# A helical minibinder against ribose-5-phosphate isomerase B

Our target is ribose-5-phosphate isomerase B from the Bacteroidota/Chlorobiota group, possibly just one domain of the protein.

Target sequence: MKRKIAIAADHAGYEYKEIVKNFLSEKFDVQDFGTFSTNSVDYPDFVHPAATSVENGENELGILICGSGNGVQITANKHQKIRCALCWMPEIAVLARQHNDANMISMPARFISKEVAIEIAEKFLSTDFEGGRHQNRVDKIAVC

Starting binder: ESIKEEAEEQLKELEELHKKAQKKLEKLKEKFPGDKEVKEFIEEVNDDFNREFIELNKIIAENQ

In silico complex, binder last:
């Protein structure tokens, strides 16, 4: 069963969102909350549904992409159970998962290459896999 | 390993990452002089690093 991931972007992050989504879709079940074109749009209309899906457990983790990273991160962090980290270097995505238990990230398309965006997404999604699910299974083994 | 030793190692890694980040931010600032979004981005990145430094130093101080 593929891990469920939310993705969303404003118009400035649209092309980066499509590239990252396509890269991840082989291994992940990626739900795209918009935008769906390069036309200027109100990003809260996409960010809130994506954040809600992570908050209620429908998606395990979420990725947001915008031009500068500021607005979508602020919007996502208004959700009480969301910890959204601004990630513009792969090493920052690793720290956000390990240290701050980030369940969403935002990426500033204006300031990173699409190759770096893919690396950030990969690091963010791979870092959590080893810790969270294995602890639950270890606990069950000890009882048995 | 102790909580203090883990925090000290994370602090060292954060300091190295901070140096790399500052070099990239300086180049970004030069590429887009006077750009308000760039200024706000740099401030946000610096605030994020400062919060992490404060948290790690607090953990170290509390576990001596």
């Amino acid at each position: 069963m593929k891990r469920k991931i939310a993705i969303a972007a404003d118009h400035a992050g649209y092309e980066y969102k499509e590239i990252v989504k396509n890269f991840l879709s082989e291994k992940f079940d990626v739900q795209d909350f918009g935008t769906f074109s390069t036309n200027s749009v109100d990003y809260p209309d996409f960010v809130h549904p994506a954040a809600t899906s992570v908050e209620n457990g429908e998606n395990e983790l979420g990725i947001l992409i915008c031009g500068s990273g500021n607005g979508v991160q602020i919007t996502a962090n208004k959700h009480q159970k969301i910890r959204c980290a601004l990630c513009w270097m792969p090493e920052i995505a690793v720290l956000a998962r390990q240290h701050n238990d980030a369940n969403m990230i935002s990426m500033p398309a204006r300031f990173i290459s699409k190759e770096v965006a893919i690396e950030i997404a990969e690091k963010f999604l791979s870092t959590d896999f080893e810790g969270g699910r294995h602890q639950n299974r270890v606990d069950k083994i000890a009882v048995c | 390993e102790s909580i203090k030793e883990e925090a000290e190692e994370q602090l060292k890694e954060l300091e190295e990452l901070h140096k790399k980040a500052q070099k990239k931010l300086e180049k970004l600032k030069e590429k887009f002089p006077g750009d308000k979004e760039v200024k706000e981005f740099i401030e946000e990145v610096n605030d994020d690093f400062n919060r992490e430094f404060i948290e790690l130093n607090k953990i170290i101080a509390e576990n001596q």

The binder has 64 residues arranged in two helices. The target site combines a hydrophobic stretch (L86, W88, M89, I92, L95, P108, F111) with polar and charged residues, among them S68, N70, Q73, E91, H99, R110, E130, R133, H134 and R137.

Every structure and outcome here comes from computation, not from an assay. All mutations are in the binder, and each variant is built on the best design so far, which we call the reference.

## Around the target's W88 and L95

We begin with F41M. In the binder's second helix, F41 rests against the target's L86, W88, P108 and F111. In the prediction, F41M appears highly detrimental to binding. No reliable pose emerges, so we cannot assign new contacts. A flexible methionine probably cannot replace a broad ring among these hydrophobic groups.

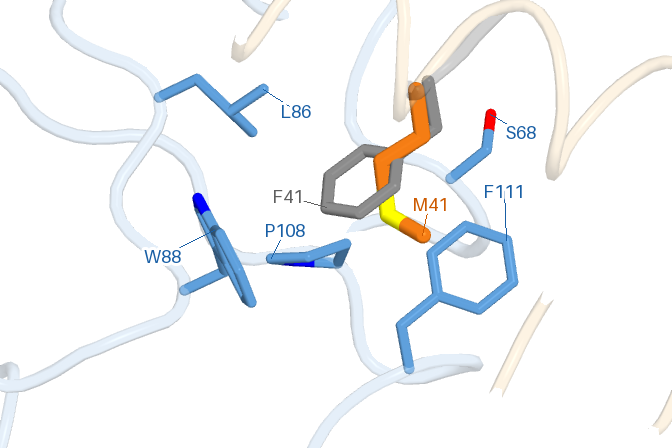
F41M, laid onto the reference pose near the target's L86, W88, P108 and F111, with the old side chain gray, the new one orange and target residues blue. Dashes in these pictures mark polar contacts in a single prediction; some don't hold up in repeat predictions, and the text doesn't count them.

Next is E44F, one turn along, where the glutamate only brushes the target's N70, Q73 and L86. Relative to the reference, E44F seems to leave predicted complex formation unaffected. The ring lies against those residues and I74, so there is room for it, but extra contact alone earns nothing. We keep the starting design.

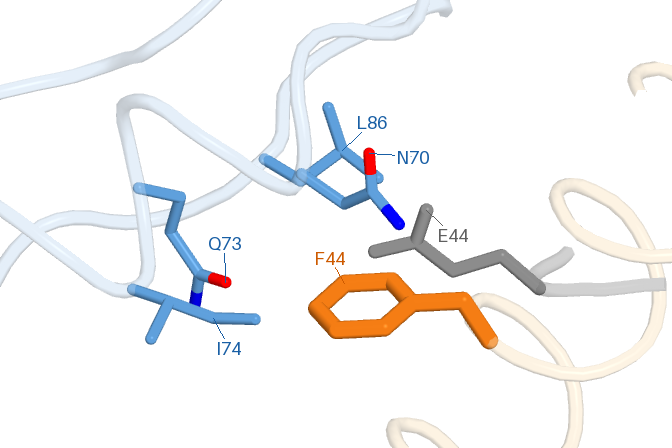
E44F with the target's N70, Q73, I74 and L86.

Now take L17I+F41L. L17, in the first helix, touches the target's M89, E91, I92 and L95, while F41 sits in its hydrophobic patch. For this pair, predicted binding is far lower. The binder adopts another pose, in which neither new residue holds a contact. Given F41M, losing the ring is a plausible cause, though both positions change.

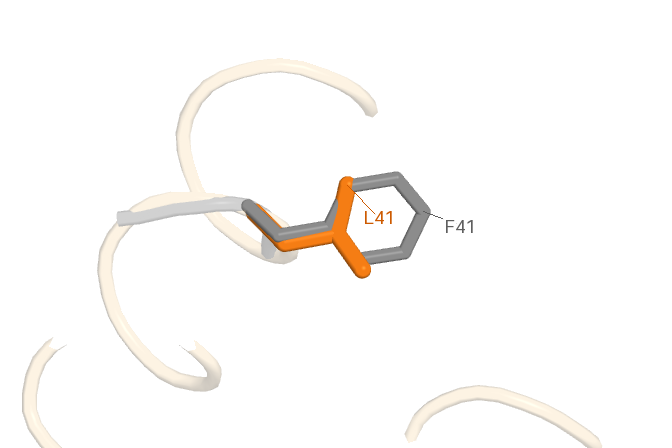
F41L, with the old binder laid onto the new pose and no target residue close enough to draw.

L17F+L28M changes that same L17 along with L28, which leans on the target's F111. As a result, predicted affinity decreases sharply, and the complex has no dependable pose. Phenylalanine may crowd position 17, or methionine may fit poorly at 28; we cannot separate the two.

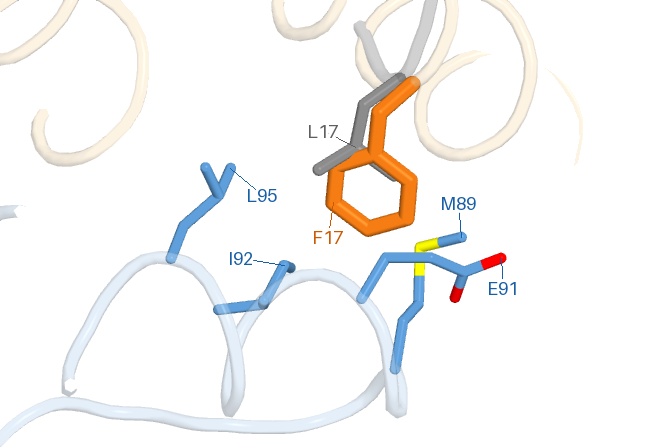
L17F, laid onto the reference pose near the target's M89, E91, I92 and L95.

## The first helix, facing H99 and E91

In Q10E+L17I, we revisit L17 and alter Q10, which only grazes the target's H99. The modelled complex is likely tighter than with the reference. E10 lies against H99 and hydrogen-bonds to it, as a carboxylate readily can. I17 keeps E91 and L95, and the binder's A21 now reaches M89. Neither mutation gets sole credit, but isoleucine is evidently tolerable here, which points back to F41L in the earlier pair. This variant becomes the reference.

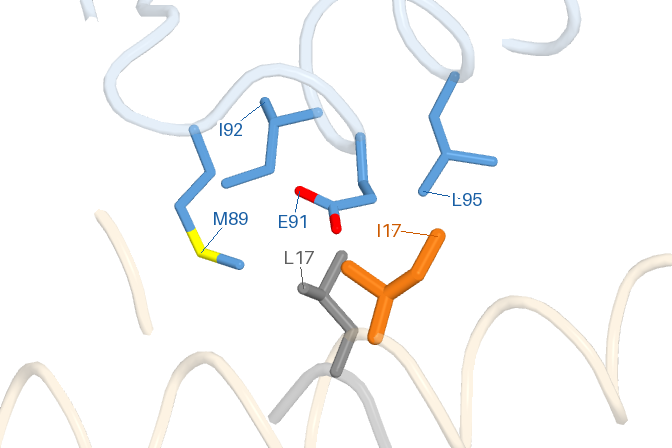
L17I with the target's M89, E91, I92 and L95.

Then comes E6W+I17M. E6 forms a salt bridge with the target's R133, and I17 touches E91 and L95. Following these mutations, the binder is predicted to bind more weakly. W6 hydrogen-bonds to H134 and M17 adds I92, but the salt bridge and the A21 contact with M89 disappear. Those losses may outweigh the gains.

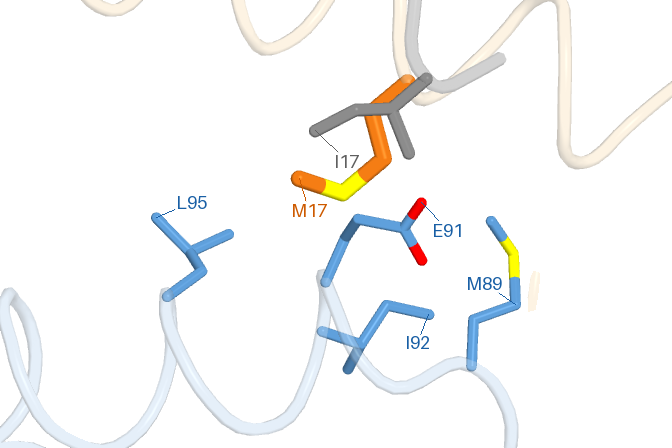
I17M with the target's M89, E91, I92 and L95.

## The second helix, facing R110 and Q73

Consider E37L+L56K. E37 touches the target's S68 and pairs with R110, while L56 has only a passing contact with H99. The combination appears severely detrimental to predicted binding, with no trustworthy pose. Leucine offers an arginine no polar partner, although the new lysine could also be responsible.

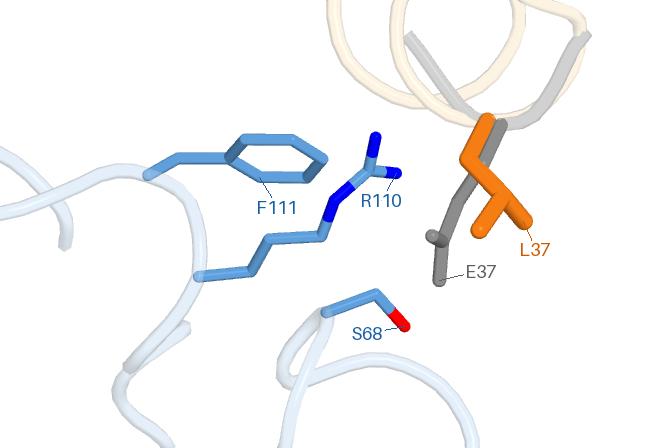
E37L, laid onto the reference pose near the target's S68, R110 and F111.

E37Q+R51E changes that salt-bridging glutamate again, together with R51, which has no lasting target contact. Relative to the reference, predicted complex formation seems unaffected. Q37 still touches S68 and hydrogen-bonds to R110, E51 stays clear, and the binder's E52 loses a hydrogen bond to the target's N100. A neutral polar partner may therefore be enough for R110. The reference stands.

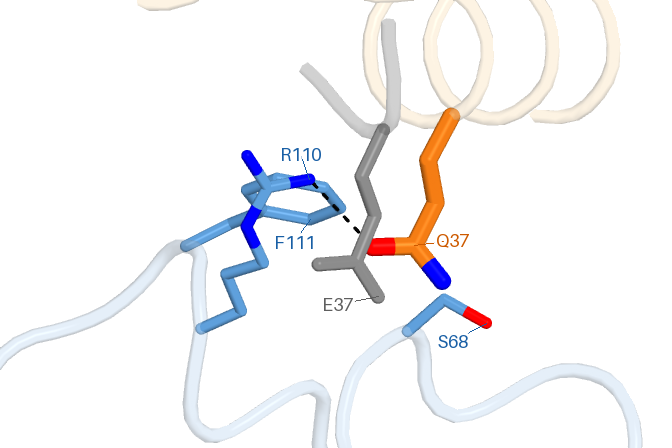
E37Q with the target's S68, R110 and F111.

In E1Q+E44Y, E1 makes no stable target contact, and E44 now rests on the target's L86. For this variant, predicted binding is higher. Q1 remains out of contact, while Y44 keeps L86 and hydrogen-bonds to Q73; the E52 bond to N100 is again lost. Since phenylalanine made no difference earlier, the tyrosine hydroxyl is an attractive explanation, though not an isolated one. We carry both mutations forward.

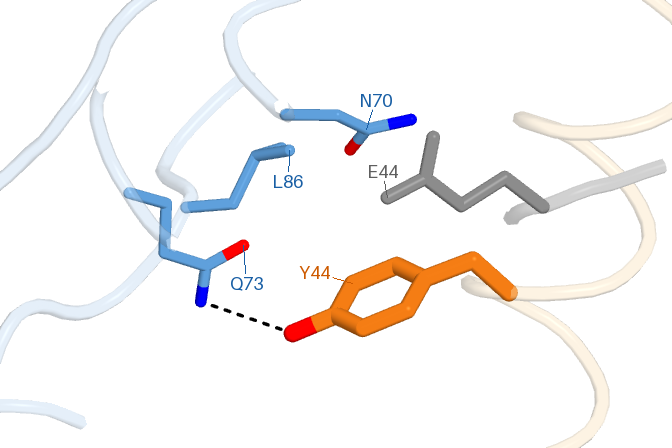
E44Y with the target's N70, Q73 and L86.

## Charged residues and the surface around M89

We turn to E6D+I17H. In this reference, E6 sits near the target's E130, a like charge, and I17 still meets E91 and L95. As a result of the pair, computed affinity decreases steeply. D6 has no persistent contact, and H17 retains the same neighbours. Contacts alone don't explain the drop, but a polar ring may be a poor partner for L95.

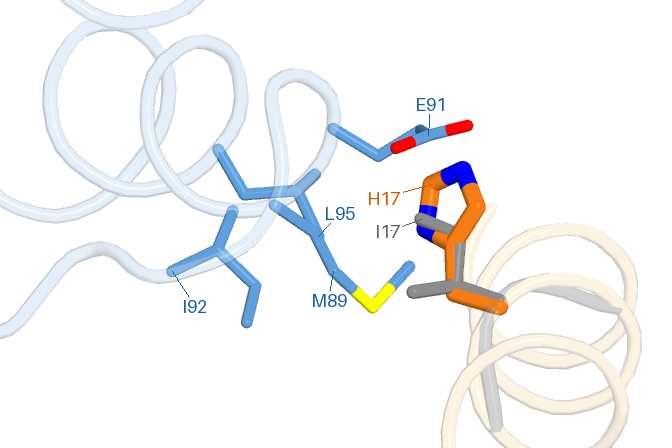
I17H with the target's M89, E91, I92 and L95.

Next, E10I+E52K. Although close to the target's E130, E10 now touches H99, forms a salt bridge with R133 and hydrogen-bonds to H134. E52 just skims R137. The modelled complex is likely much looser than with the reference. The pose changes, and neither new residue keeps hold of the target. Removing acids opposite these arginines probably matters, with E10 having more to lose.

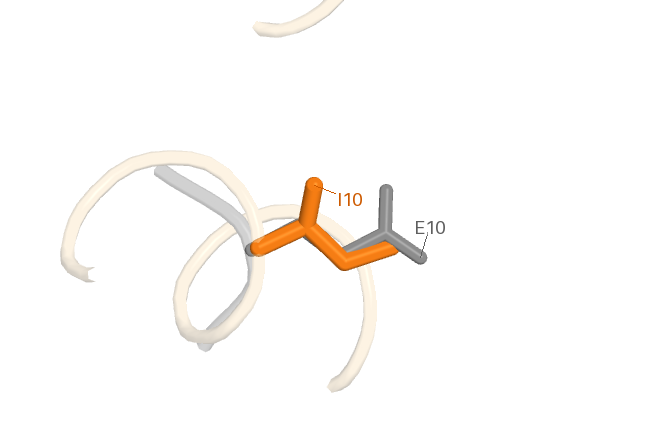
E10I, with the old binder laid onto the new pose and no target residue close enough to draw.

With V45I+I59L, we alter V45, which lies against the target's W88, and I59, which lightly touches R133. Following these mutations, the binder is expected to bind about as strongly as before. I45 stays on W88 and L59 settles against R133. Both swaps preserve hydrophobic character and seem tolerated, but we retain neither.

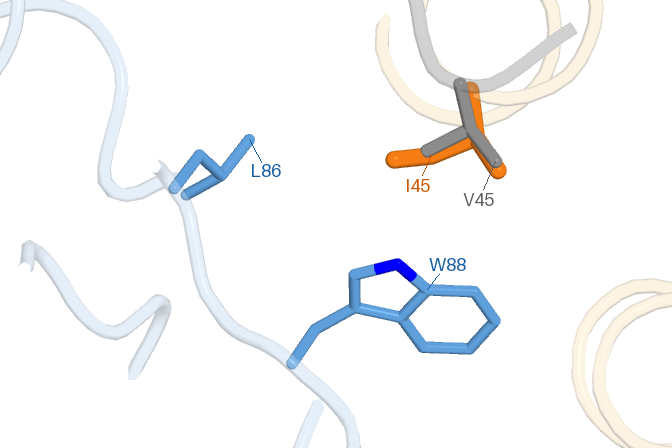
V45I with the target's L86 and W88.

Now K20F+L28M. K20 runs along the target's M89 and forms a salt bridge with E91, and L28 contacts F111. The pair appears strongly detrimental in the binding prediction. F20 keeps M89 and M28 keeps F111, leaving the salt bridge as the visible loss. Yet both variants containing L28M fare very poorly, so methionine may share the blame.

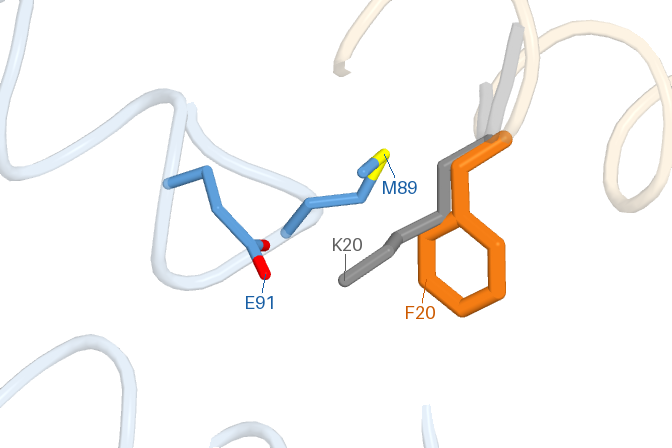
K20F with the target's M89 and E91.

## Beside W88, F111 and R133

V45I+I59S returns to the valine on the target's W88 and the isoleucine at the edge of R133. Relative to the reference, it seems to disfavor complex formation in the model. I45 still meets W88, but S59 makes no sustained contact. This differs from V45I+I59L only at 59, implicating serine, perhaps because it has less nonpolar bulk and supports a helix less well.

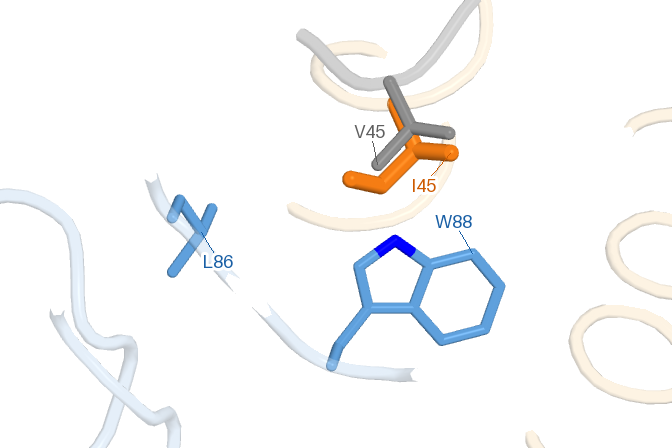
V45I with the target's L86 and W88.

V38A stands alone, at a valine touching the target's F111. For V38A, predicted binding is higher. Alanine maintains that contact, the binder's F32 now reaches F111 too, and E6 no longer sits close to E130. The smaller side chain may let the neighbouring loop close in, and alanine also suits a helix better. This is our new reference.

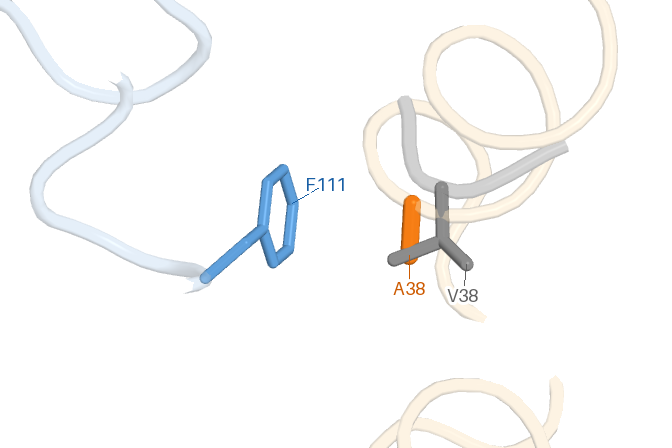
V38A with the target's F111.

E10K+E55P changes the glutamate engaging the target's H99, R133 and H134, plus E55, which is marginally in touch with R137. As a result, predicted affinity decreases. K10 retains only H99, and P55 has no steady partner, although the binder's Y44 gains packing with N70 and Q73. Lysine could be repelled by R133, and proline could disturb the second helix.

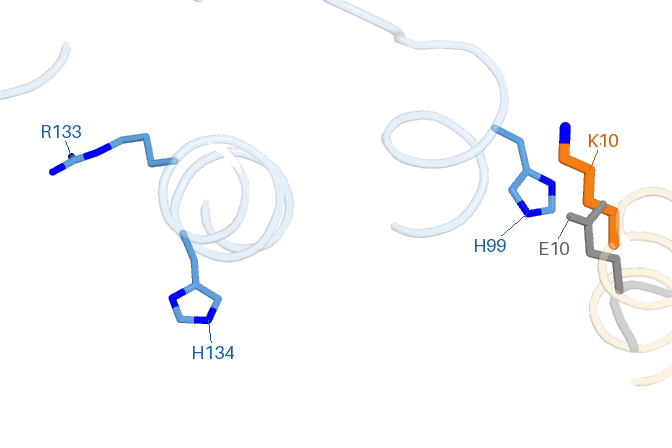
E10K with the target's H99, R133 and H134.

In F49W+I59M, F49 sits at the fringe of the target's W88 and I92, and I59 at the fringe of R133. The modelled complex is likely far looser than with the reference. W49 presses against I92, and M59 grazes R137. The binder's E10 trades its hydrogen bond with H134 for one with H99, and Y44 gains N70. The larger ring may shift the helices, but these contacts don't clearly account for so large a loss.

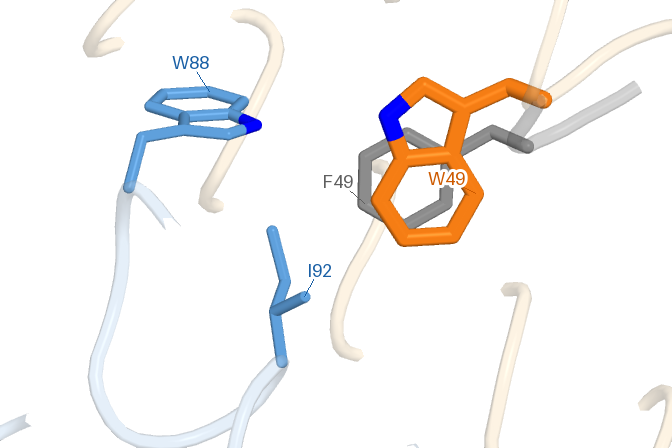
F49W with the target's W88 and I92.

## What this target wants from a binder

The best design carries E1Q+Q10E+L17I+V38A+E44Y. Its interface is modelled with confidence, and its predicted binding is far better than that of the start.

Final binder: QSIKEEAEEELKELEEIHKKAQKKLEKLKEKFPGDKEAKEFIEYVNDDFNREFIELNKIIAENQ

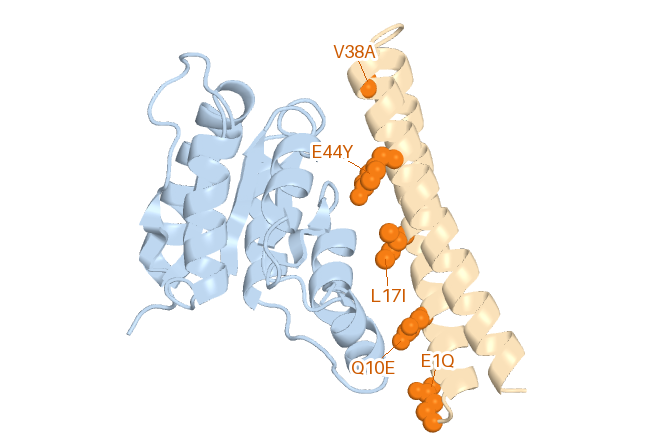
The whole final complex, with the target pale blue, the binder pale orange and side chains that differ from the start as orange spheres.

The predictions favor a hydrophobic centre built around the binder's F41, against the target's L86, W88, P108 and F111. Binder residues A21, K24, L25 and V45 cover W88, with isoleucine apparently acceptable at 45. L28, F32 and a small residue at 38 surround F111; alanine at 38 is the only gain traced to a single mutation. At binder position 17, isoleucine or leucine suits the surface by L95.

Around that centre, the predictions favor matched polar partners: the binder's E10 for the target's H99, R133 and H134, K20 for E91, and Y44 for Q73. The target's R110 pairs with the binder's D35 and E37, where glutamine also seems to serve.

They argue against replacing the ring at binder position 41 or putting serine at 59. More tentatively, since these come from paired mutations, avoid removing the charges at 10 and 20, and avoid rings at 17, methionine at 28, leucine at 37, tryptophan at 49 and proline within the second helix.